# Mutating a nanobody against an XRE-family helix-turn-helix protein

The target, a Planctomycetota transcriptional regulator with an XRE-family helix-turn-helix domain: MKQVDVKAKFGQRLRDIRNQMGWSQEHLAAVVGLDRSYVGGVERGERNISIENICKLAEALEINPAVLFEQWGT

The starting nanobody, numbered sequentially along its chain: QVQLQESGGGLVQPGGSLRLSCAASGSITSDNSLGWYRQVPGKERELVATITALGRLYFADSARGRFTISRGNAKNTVYLQMNNLKPEDTAVYYCWSWNRITLLPSTWGQGTQVTVSS

The predicted pose of the binder on its target:
């Protein structure tokens, strides 16, 4: 079984959903109250995002937090 | 599937107003967000205004204070009221929808031209 890079998978999923919403990284960051560079780092798999920030992202996107963990290989 | 049809575009002088309408049909539900994006040739499509499934409103900085967005009583129609139009608002305006439950790719309308020129 391959070792899953969970930060990269989470980051790709977040980026996909953000793009479907049509939001820039800066706009998402502003809605959540995070720095744009932090959001960019999360999307690139460079940051180990906290559960609190995961839930803030999900709230801003109006999705269940579990959605951010789905479809990590599709 | 959701189908989106825009109307209300046209030519207007600076300072004028236009109201865009978008009729959504097909598998649209109350879990769909609706909104408006615009594109100037040679540039990326950009958000103008959205109304989320839960009723939150978001505006681009360029639109804030001049544009309003509303959703019709049946929730299948979205309107963009554009006031105090400027030449910089000239673009093709696209209706947009995304369903937060199904998570299928967003749906886009065909676009309607807005031209602001003296």
């Amino acid at each position: 079984m391959k070792q899953v890079d969970v930060k990269a998978k989470f980051g790709q999923r977040l980026r996909d959903i953000r793009n479907q919403m049509g939001w820039s990284q800066e706009h998402l960051a502003a809605v959540v109250g995070l720095d744009r560079s932090y959001v960019g780092g999360v999307e690139r798999g460079e940051r180990n995002i906290s559960i609190e920030n995961i839930c803030k992202l999900a709230e801003a996107l109006e999705i269940n937090p579990a959605v951010l963990f789905e479809q990590w290989g599709t | 599937q959701v189908q989106l049809q825009e109307s209300g575009g046209g030519l207007v002088q600076p300072g004028g107003s236009l109201r865009l309408s978008c009729a959504a049909s097909g598998s649209i539900t109350s879990d769909n967000s609706l909104g408006w994006y615009r594109q100037v040739p040679g540039k990326e499509r950009e958000l103008v205004a959205t109304i989320t499934a839960l009723g939150r409103l978001y505006f681009a900085d360029s639109a804030r204070g001049r544009f309003t967005i509303s959703r019709g009583n049946a929730k299948n129609t979205v309107y963009l009221q554009m006031n105090n139009l400027k030449p910089e608002d000239t673009a093709v305006y696209y209706c947009w929808s995304w369903n937060r439950i199904t998570l299928l790719p967003s749906t886009w309308g065909q676009g309607t031209q807005v031209t602001v020129s003296s």

The site on the target comprised helical residues (Arg13, Ile17, Gln20, Met21, His27, Val31, Glu59, Ala60, Leu61 and Val67) and loop residues (Gly22, Trp23, Glu62 and Ile63). The nanobody's CDR2 met the target around Glu62 and His27, while CDR3 lay along Gln20 and Met21.

All structures and binding changes described here were computed, and none was checked by experiment. Each mutant was made from, and compared with, the best design so far, called the template.

## T52R and L103M

The binder's Thr52, in CDR2, hydrogen-bonded to and rested against target Glu62, while Leu103, in CDR3, touched target Val67. Predicted affinity was lower with T52R and L103M, so the starting design remained the template.

Met103 still met Val67. Arg52 stayed beside Glu62 but hydrogen-bonded to the target's Ala60 backbone instead, showing that opposite charges placed close together need not form a salt bridge. Losing the bond to Glu62 may have hurt, though either mutation could have been responsible.

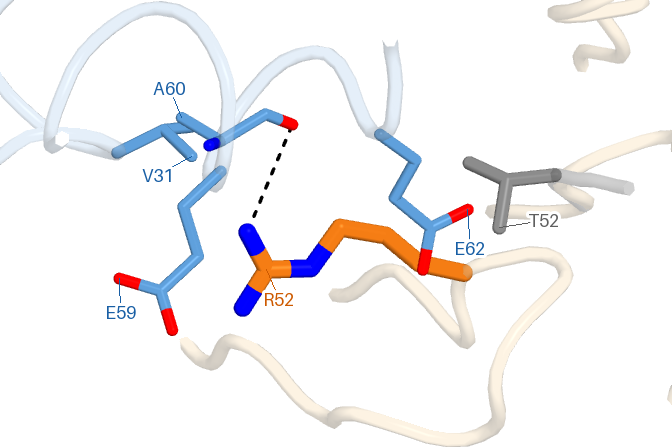
T52R near target Glu59, Ala60 and Glu62, with the old side chain in gray, the new one in orange and target residues in blue. Throughout, dashed lines are the polar contacts of just the one model drawn; the text goes by what most predictions agree on, which may be fewer bonds.

## T52S and S106A

T52S removed a methyl group from the threonine bonded to Glu62. S106A removed the hydroxyl from a CDR3 serine that hydrogen-bonded to the target's Gln20 backbone. Together they were predicted to boost binding, and this mutant became the template.

Ser52 kept the bond to Glu62 with less bulk against it. Ala106 bonded to Gln20 backbone to backbone and touched target Met21, a suitably nonpolar partner for its methyl group. This mutant alone could not apportion the gain.

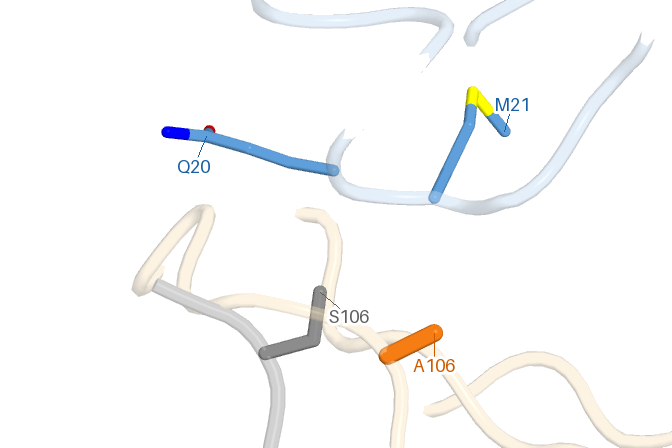
S106A beside target Gln20 and Met21.

## R56T and Y58R

In CDR2, Arg56 formed salt bridges with target Glu59 and Glu62 and bonded to the Glu59 backbone. Tyr58 lay against target His27 and Val31. The double mutant R56T/Y58R had lower predicted affinity.

Thr56 hydrogen-bonded to Glu62, but the salt bridges were gone, and Arg58 touched only Val31. Hydrogen bonds from binder Tyr37 to target Gly22 and from binder Ala53 to Glu62 also disappeared. Moving the positive charge away from the glutamates plausibly contributed, as could the loss of the aromatic ring.

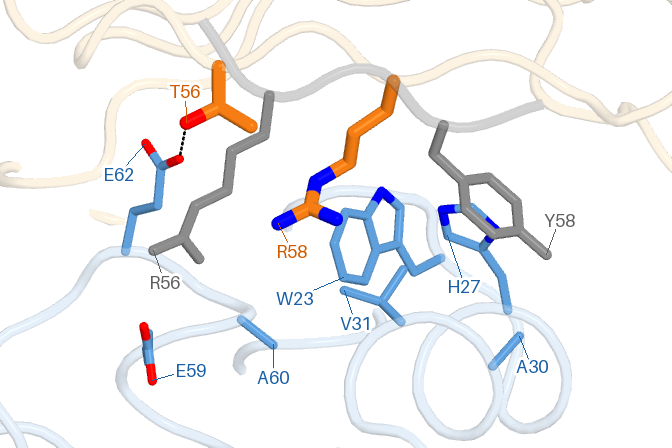
Y58R and R56T with target residues including His27, Val31, Glu59 and Glu62.

## S52T and L57T

Ser52 hydrogen-bonded to Glu62, whereas Leu57, also in CDR2, had no lasting contact with the target. Changing both to threonine was predicted to diminish binding.

Thr52 kept the bond and pressed against Glu62, Thr57 stayed clear of the target, and framework Leu47 gained contact with target Trp23. These contacts offered no clear explanation for the drop.

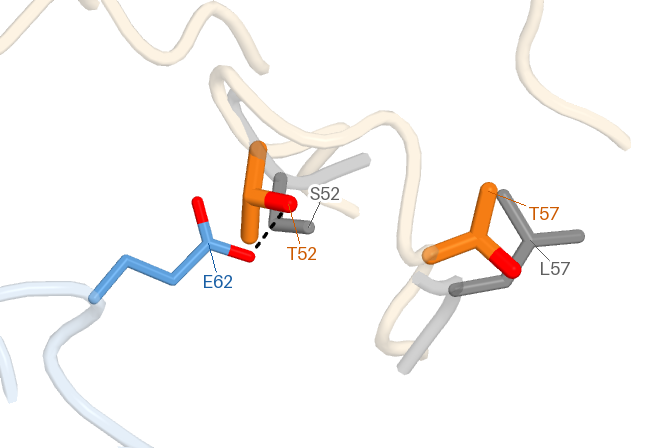
S52T and L57T, shown with target Glu62.

## A106G

Ala106 touched Met21 and shared a backbone hydrogen bond with Gln20. With A106G, predicted affinity was much lower.

Glycine kept the backbone bond but lost the Met21 contact. The methyl group probably filled useful space, and glycine's flexibility may also have made the bound conformation more costly to adopt.

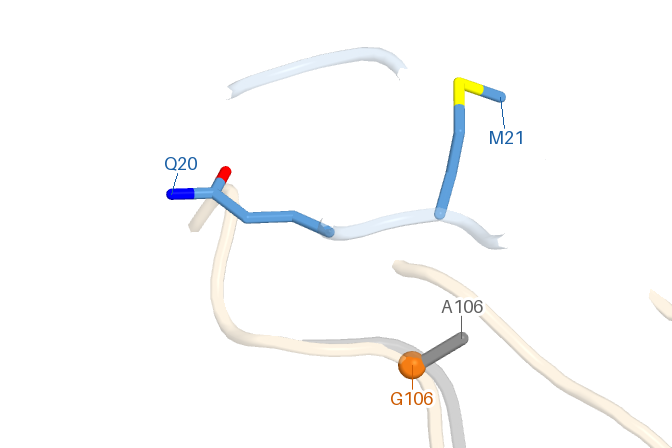
A106G next to target Gln20 and Met21.

## S52T

Here the serine bonded to Glu62 was changed to threonine on its own. Predicted affinity was lower than the template's.

Thr52 again kept the bond and leaned on Glu62. Binder Trp98 gained contact with Gln20, while Ala106 lost Met21. This isolated a preference for serine, perhaps because threonine's extra methyl nudged the binder out of its best fit.

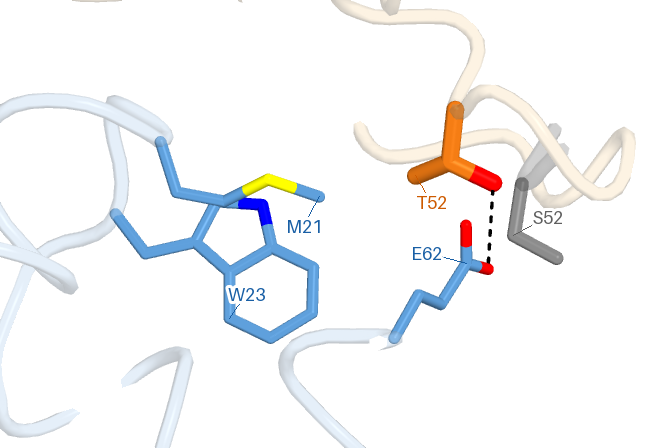
S52T with target Met21, Trp23 and Glu62.

## R56D and P105I

R56D reversed the charge of the arginine paired with Glu59 and Glu62, and P105I replaced a CDR3 proline that only grazed Gln20. The pair was predicted to diminish binding sharply.

Ile105 made fuller contact with Gln20, but Asp56 put a negative charge near Glu62. Tyr37 switched its hydrogen bond from Gly22 to Trp23, and binder Trp96 lost its packing with Met21. Repulsion in place of salt bridges was the likeliest cause, although removing the proline could also have loosened CDR3.

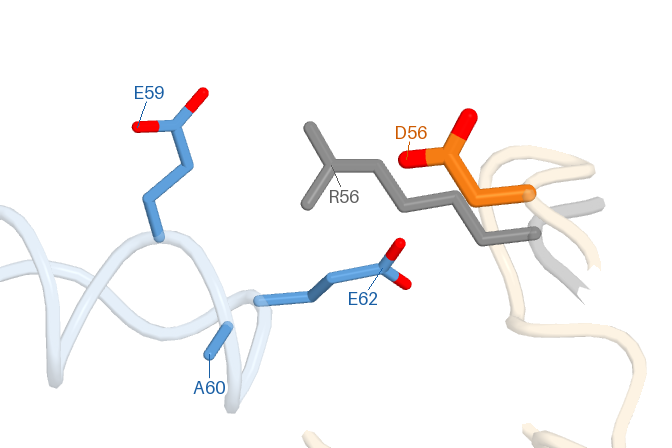
R56D near target Glu59, Ala60 and Glu62.

## S52D

S52D put a carboxylate in place of the hydroxyl that bonded to Glu62. Predicted affinity was far lower.

The complex could not be modelled reliably, so no new contacts could be read from it. Aspartate normally cannot donate a hydrogen bond to glutamate and would be expected to repel it.

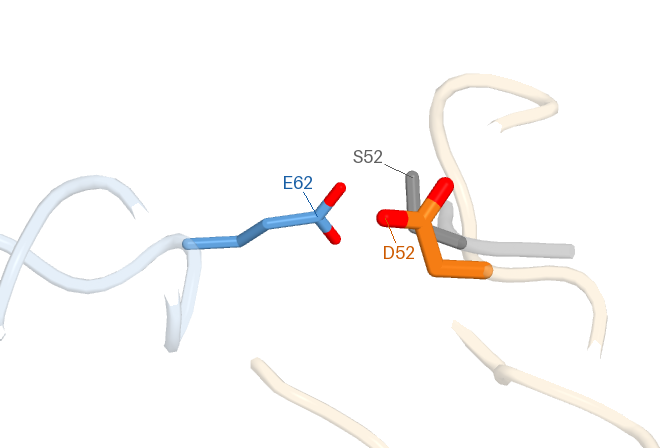
S52D and target Glu62.

## L54R and L57T

Leu54, in CDR2, rested against Glu62 and bonded to it through its own backbone, while Leu57 had no stable target partner. With L54R and L57T, predicted affinity was essentially unchanged, and the template was kept.

Arg54 preserved both interactions and added a salt bridge to Glu59. Thr57 remained out of contact, and Trp96 lost its packing with Met21. Exposed salt bridges often earn little because water competes for both charges, though offsetting effects were also possible.

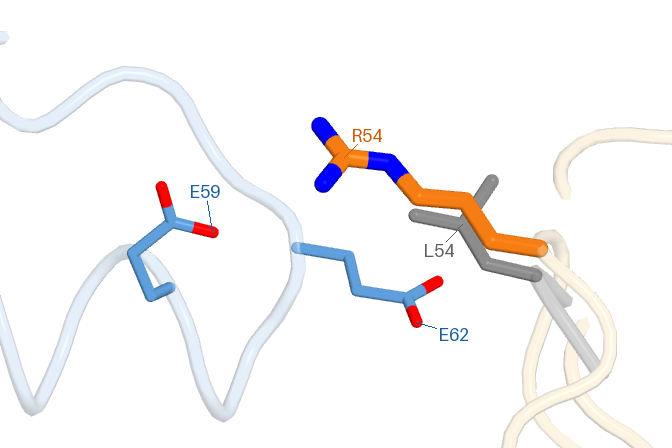
L54R beside target Glu59 and Glu62.

## R100Y

Arg100, in CDR3, lay against Glu62 and hydrogen-bonded to its backbone. R100Y was predicted to diminish binding greatly.

No trustworthy binding arrangement emerged. A rigid, neutral ring presumably could not reproduce arginine's flexible reach to the backbone or its positive charge near the acidic patch.

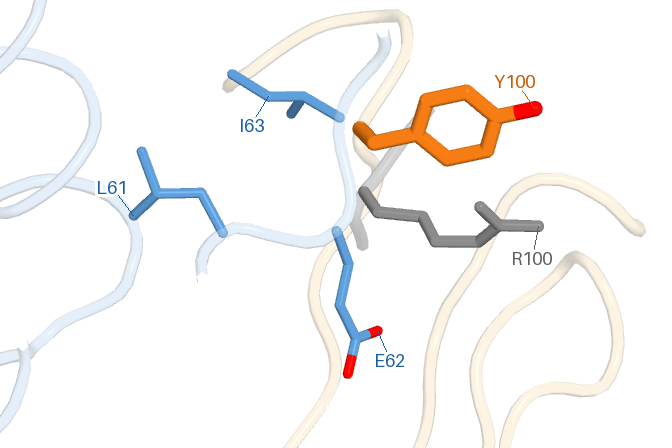
R100Y with target Leu61, Glu62 and Ile63.

## S52Y and L54Y

Ser52 bonded to Glu62 through its side chain, and Leu54 through its backbone while also resting against it. Tyrosine at both positions left predicted affinity much lower.

Tyr52 touched Trp23 and Glu62, Tyr54 only brushed Glu62, and neither kept its hydrogen bond. Tyr37 again swapped Gly22 for Trp23. The rings together probably crowded the part of CDR2 that held the glutamate.

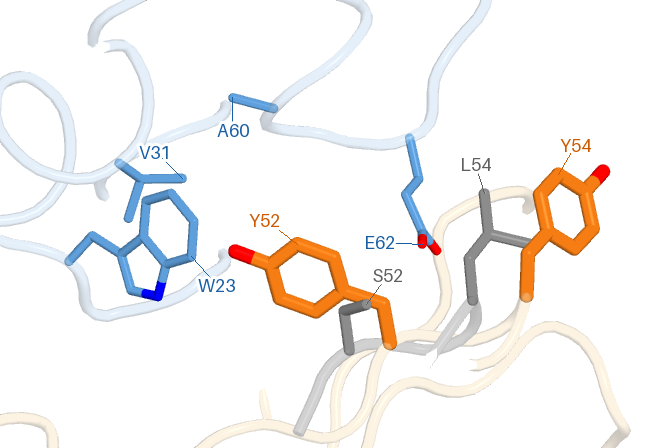
S52Y and L54Y with target Trp23, Val31, Ala60 and Glu62.

## L103P

In the template, Leu103 made only glancing contact with target Arg13, Gln20, Ile63 and Val67. L103P gave a much lower predicted affinity.

Pro103 settled against target Ile17 and Val67, but distant contacts shifted. Ala53 lost its bond to Glu62, Arg56 moved its hydrogen bond from the backbone of Glu59 to that of Ala60, Leu47 traded His27 for Gly22, and Tyr58 gained Trp23. Proline restricts the backbone, so it may have reshaped CDR3 and tilted the whole binder.

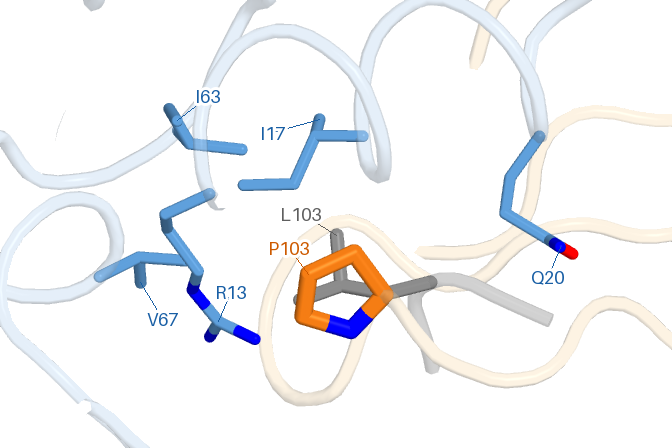
L103P among target Arg13, Ile17, Gln20, Ile63 and Val67.

## S33F

Ser33, in CDR1, made no consistent contact with the target. S33F was predicted to boost binding strongly and was carried into the template.

Phe33 lay against target Trp23, Leu61 and Glu62, and Trp96 gained contact with Trp23 as well. The ring apparently filled space that serine had left empty, burying nonpolar surface without costing any hydrogen bonds.

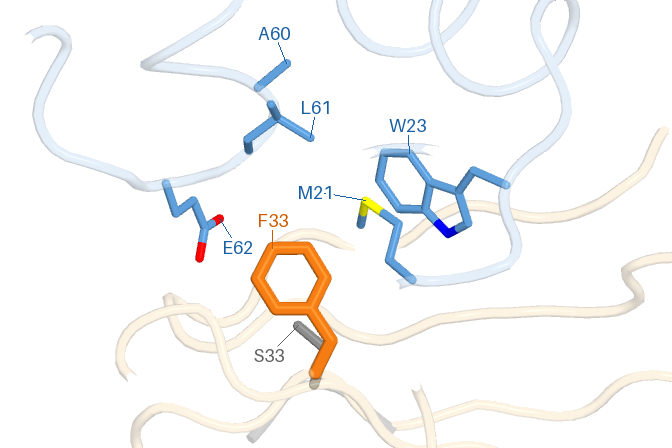
S33F with target residues including Trp23, Leu61 and Glu62.

## T50Y

Thr50, in CDR2, only just reached His27. Predicted affinity was higher with T50Y, and this mutant became the template.

Tyr50 rested against Trp23 and His27 and hydrogen-bonded to the histidine. Tyrosine likely suited this spot by offering both an aromatic face and a polar tip. The gain came even though Phe33 lost contact with Leu61, and Trp96 with Trp23.

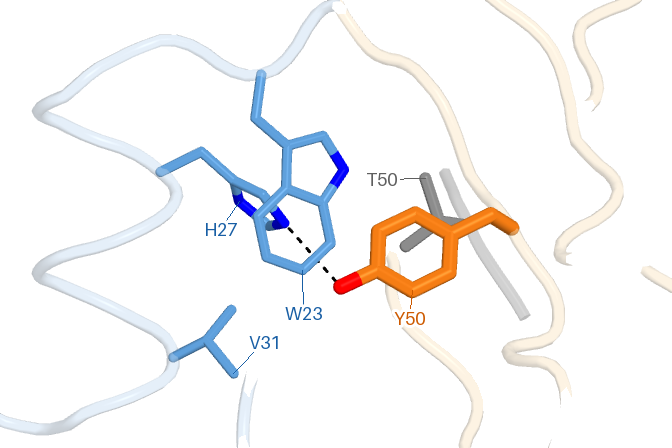
T50Y near target Trp23, His27 and Val31.

## W96D

Trp96, at the base of CDR3, hydrogen-bonded to the Met21 backbone. Replacing it with aspartate was predicted to diminish binding severely.

Asp96 scarcely reached Met21. Phe33 gained contact with Met21 and Leu61, Tyr37 shifted its bond from Gly22 to Met21, and Tyr50 lost its bond to His27. Aspartate lacks the indole NH that can donate to a backbone carbonyl, and it probably left both a cavity and a poorly solvated charge.

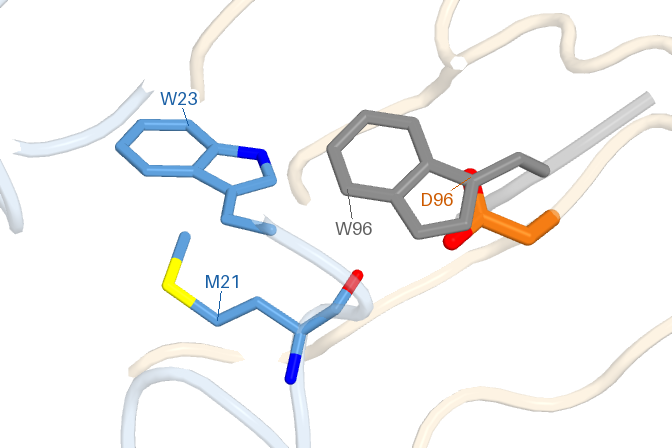
W96D beside target Met21 and Trp23.

## F33M

Phe33 sat against Trp23 and Glu62. F33M kept the position nonpolar, and its predicted affinity was lower.

Met33 retained both partners and added Met21, so the contacts alone did not explain the loss. A flat, rigid ring may fit against tryptophan better than a flexible chain, which gives up more freedom on binding.

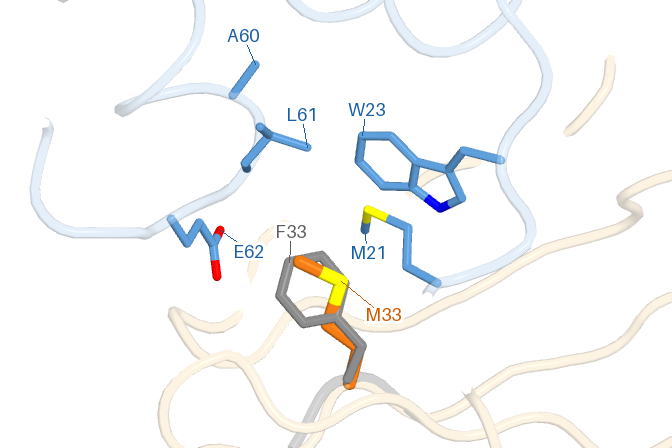
F33M with target residues including Met21, Trp23 and Glu62.

## Y58G

Tyr58 lay against His27 in this template. Removing its side chain with Y58G was predicted to diminish binding.

Gly58 made no lasting target contact, although Phe33 picked up Met21. The tyrosine probably helped cover His27, and glycine may also have loosened the strand leaving CDR2.

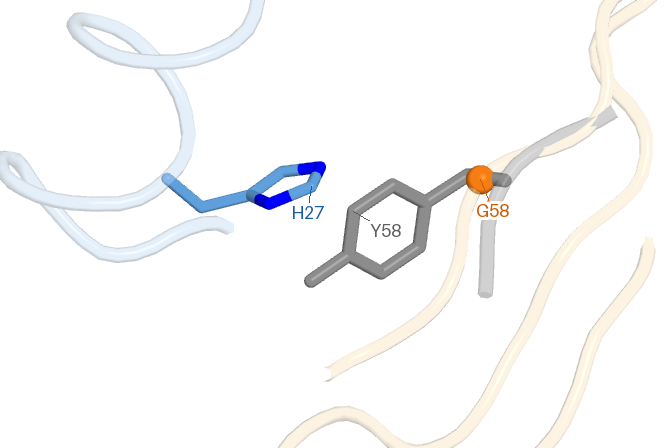
Y58G and target His27.

## The final design

The best design carried S33F, T50Y, T52S and S106A: QVQLQESGGGLVQPGGSLRLSCAASGSITSDNFLGWYRQVPGKERELVAYISALGRLYFADSARGRFTISRGNAKNTVYLQMNNLKPEDTAVYYCWSWNRITLLPATWGQGTQVTVSS

Its predicted affinity was much higher than that of the starting nanobody, and its interface was modelled with confidence.

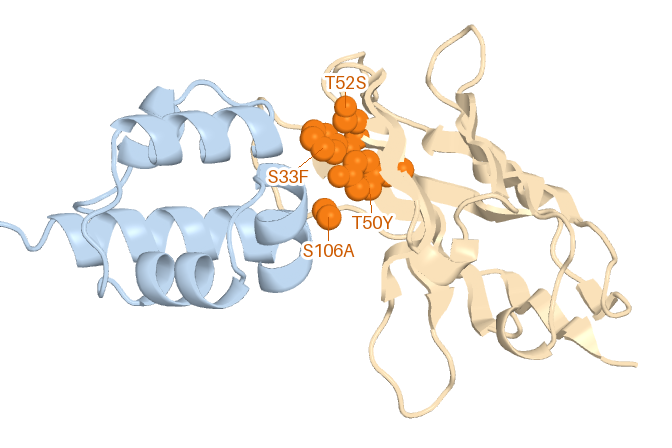
The final complex, with the target in pale blue, the binder in pale orange and the side chains that differ from the start as orange spheres.

## What this target wants from a binder

Around target Glu62 and Glu59, the predictions favored hydrogen-bond donors and positive charge: a small serine at binder position 52, the backbones of Ala53 and Leu54, and arginines at 56 and 100. Adding another arginine at 54, alongside L57T, brought no predicted gain.

At target Trp23 and His27, they favored aromatic rings, with phenylalanine at 33 and tyrosines at 50 and 58. Both single mutations that raised predicted affinity put a ring where a small residue had made little or no contact.

Along target Gln20 to Gly22, the favored design combined backbone recognition with nonpolar contact. Trp96 and Tyr37 bonded to the target's backbone, Trp98 covered Ile17 and Met21, and Ala106 supplied both kinds of interaction.

The predictions argued against acidic residues near Glu62 or at 96, anything larger than serine at 52, tyrosine at 100, proline at 103, and glycine at 58 or 106.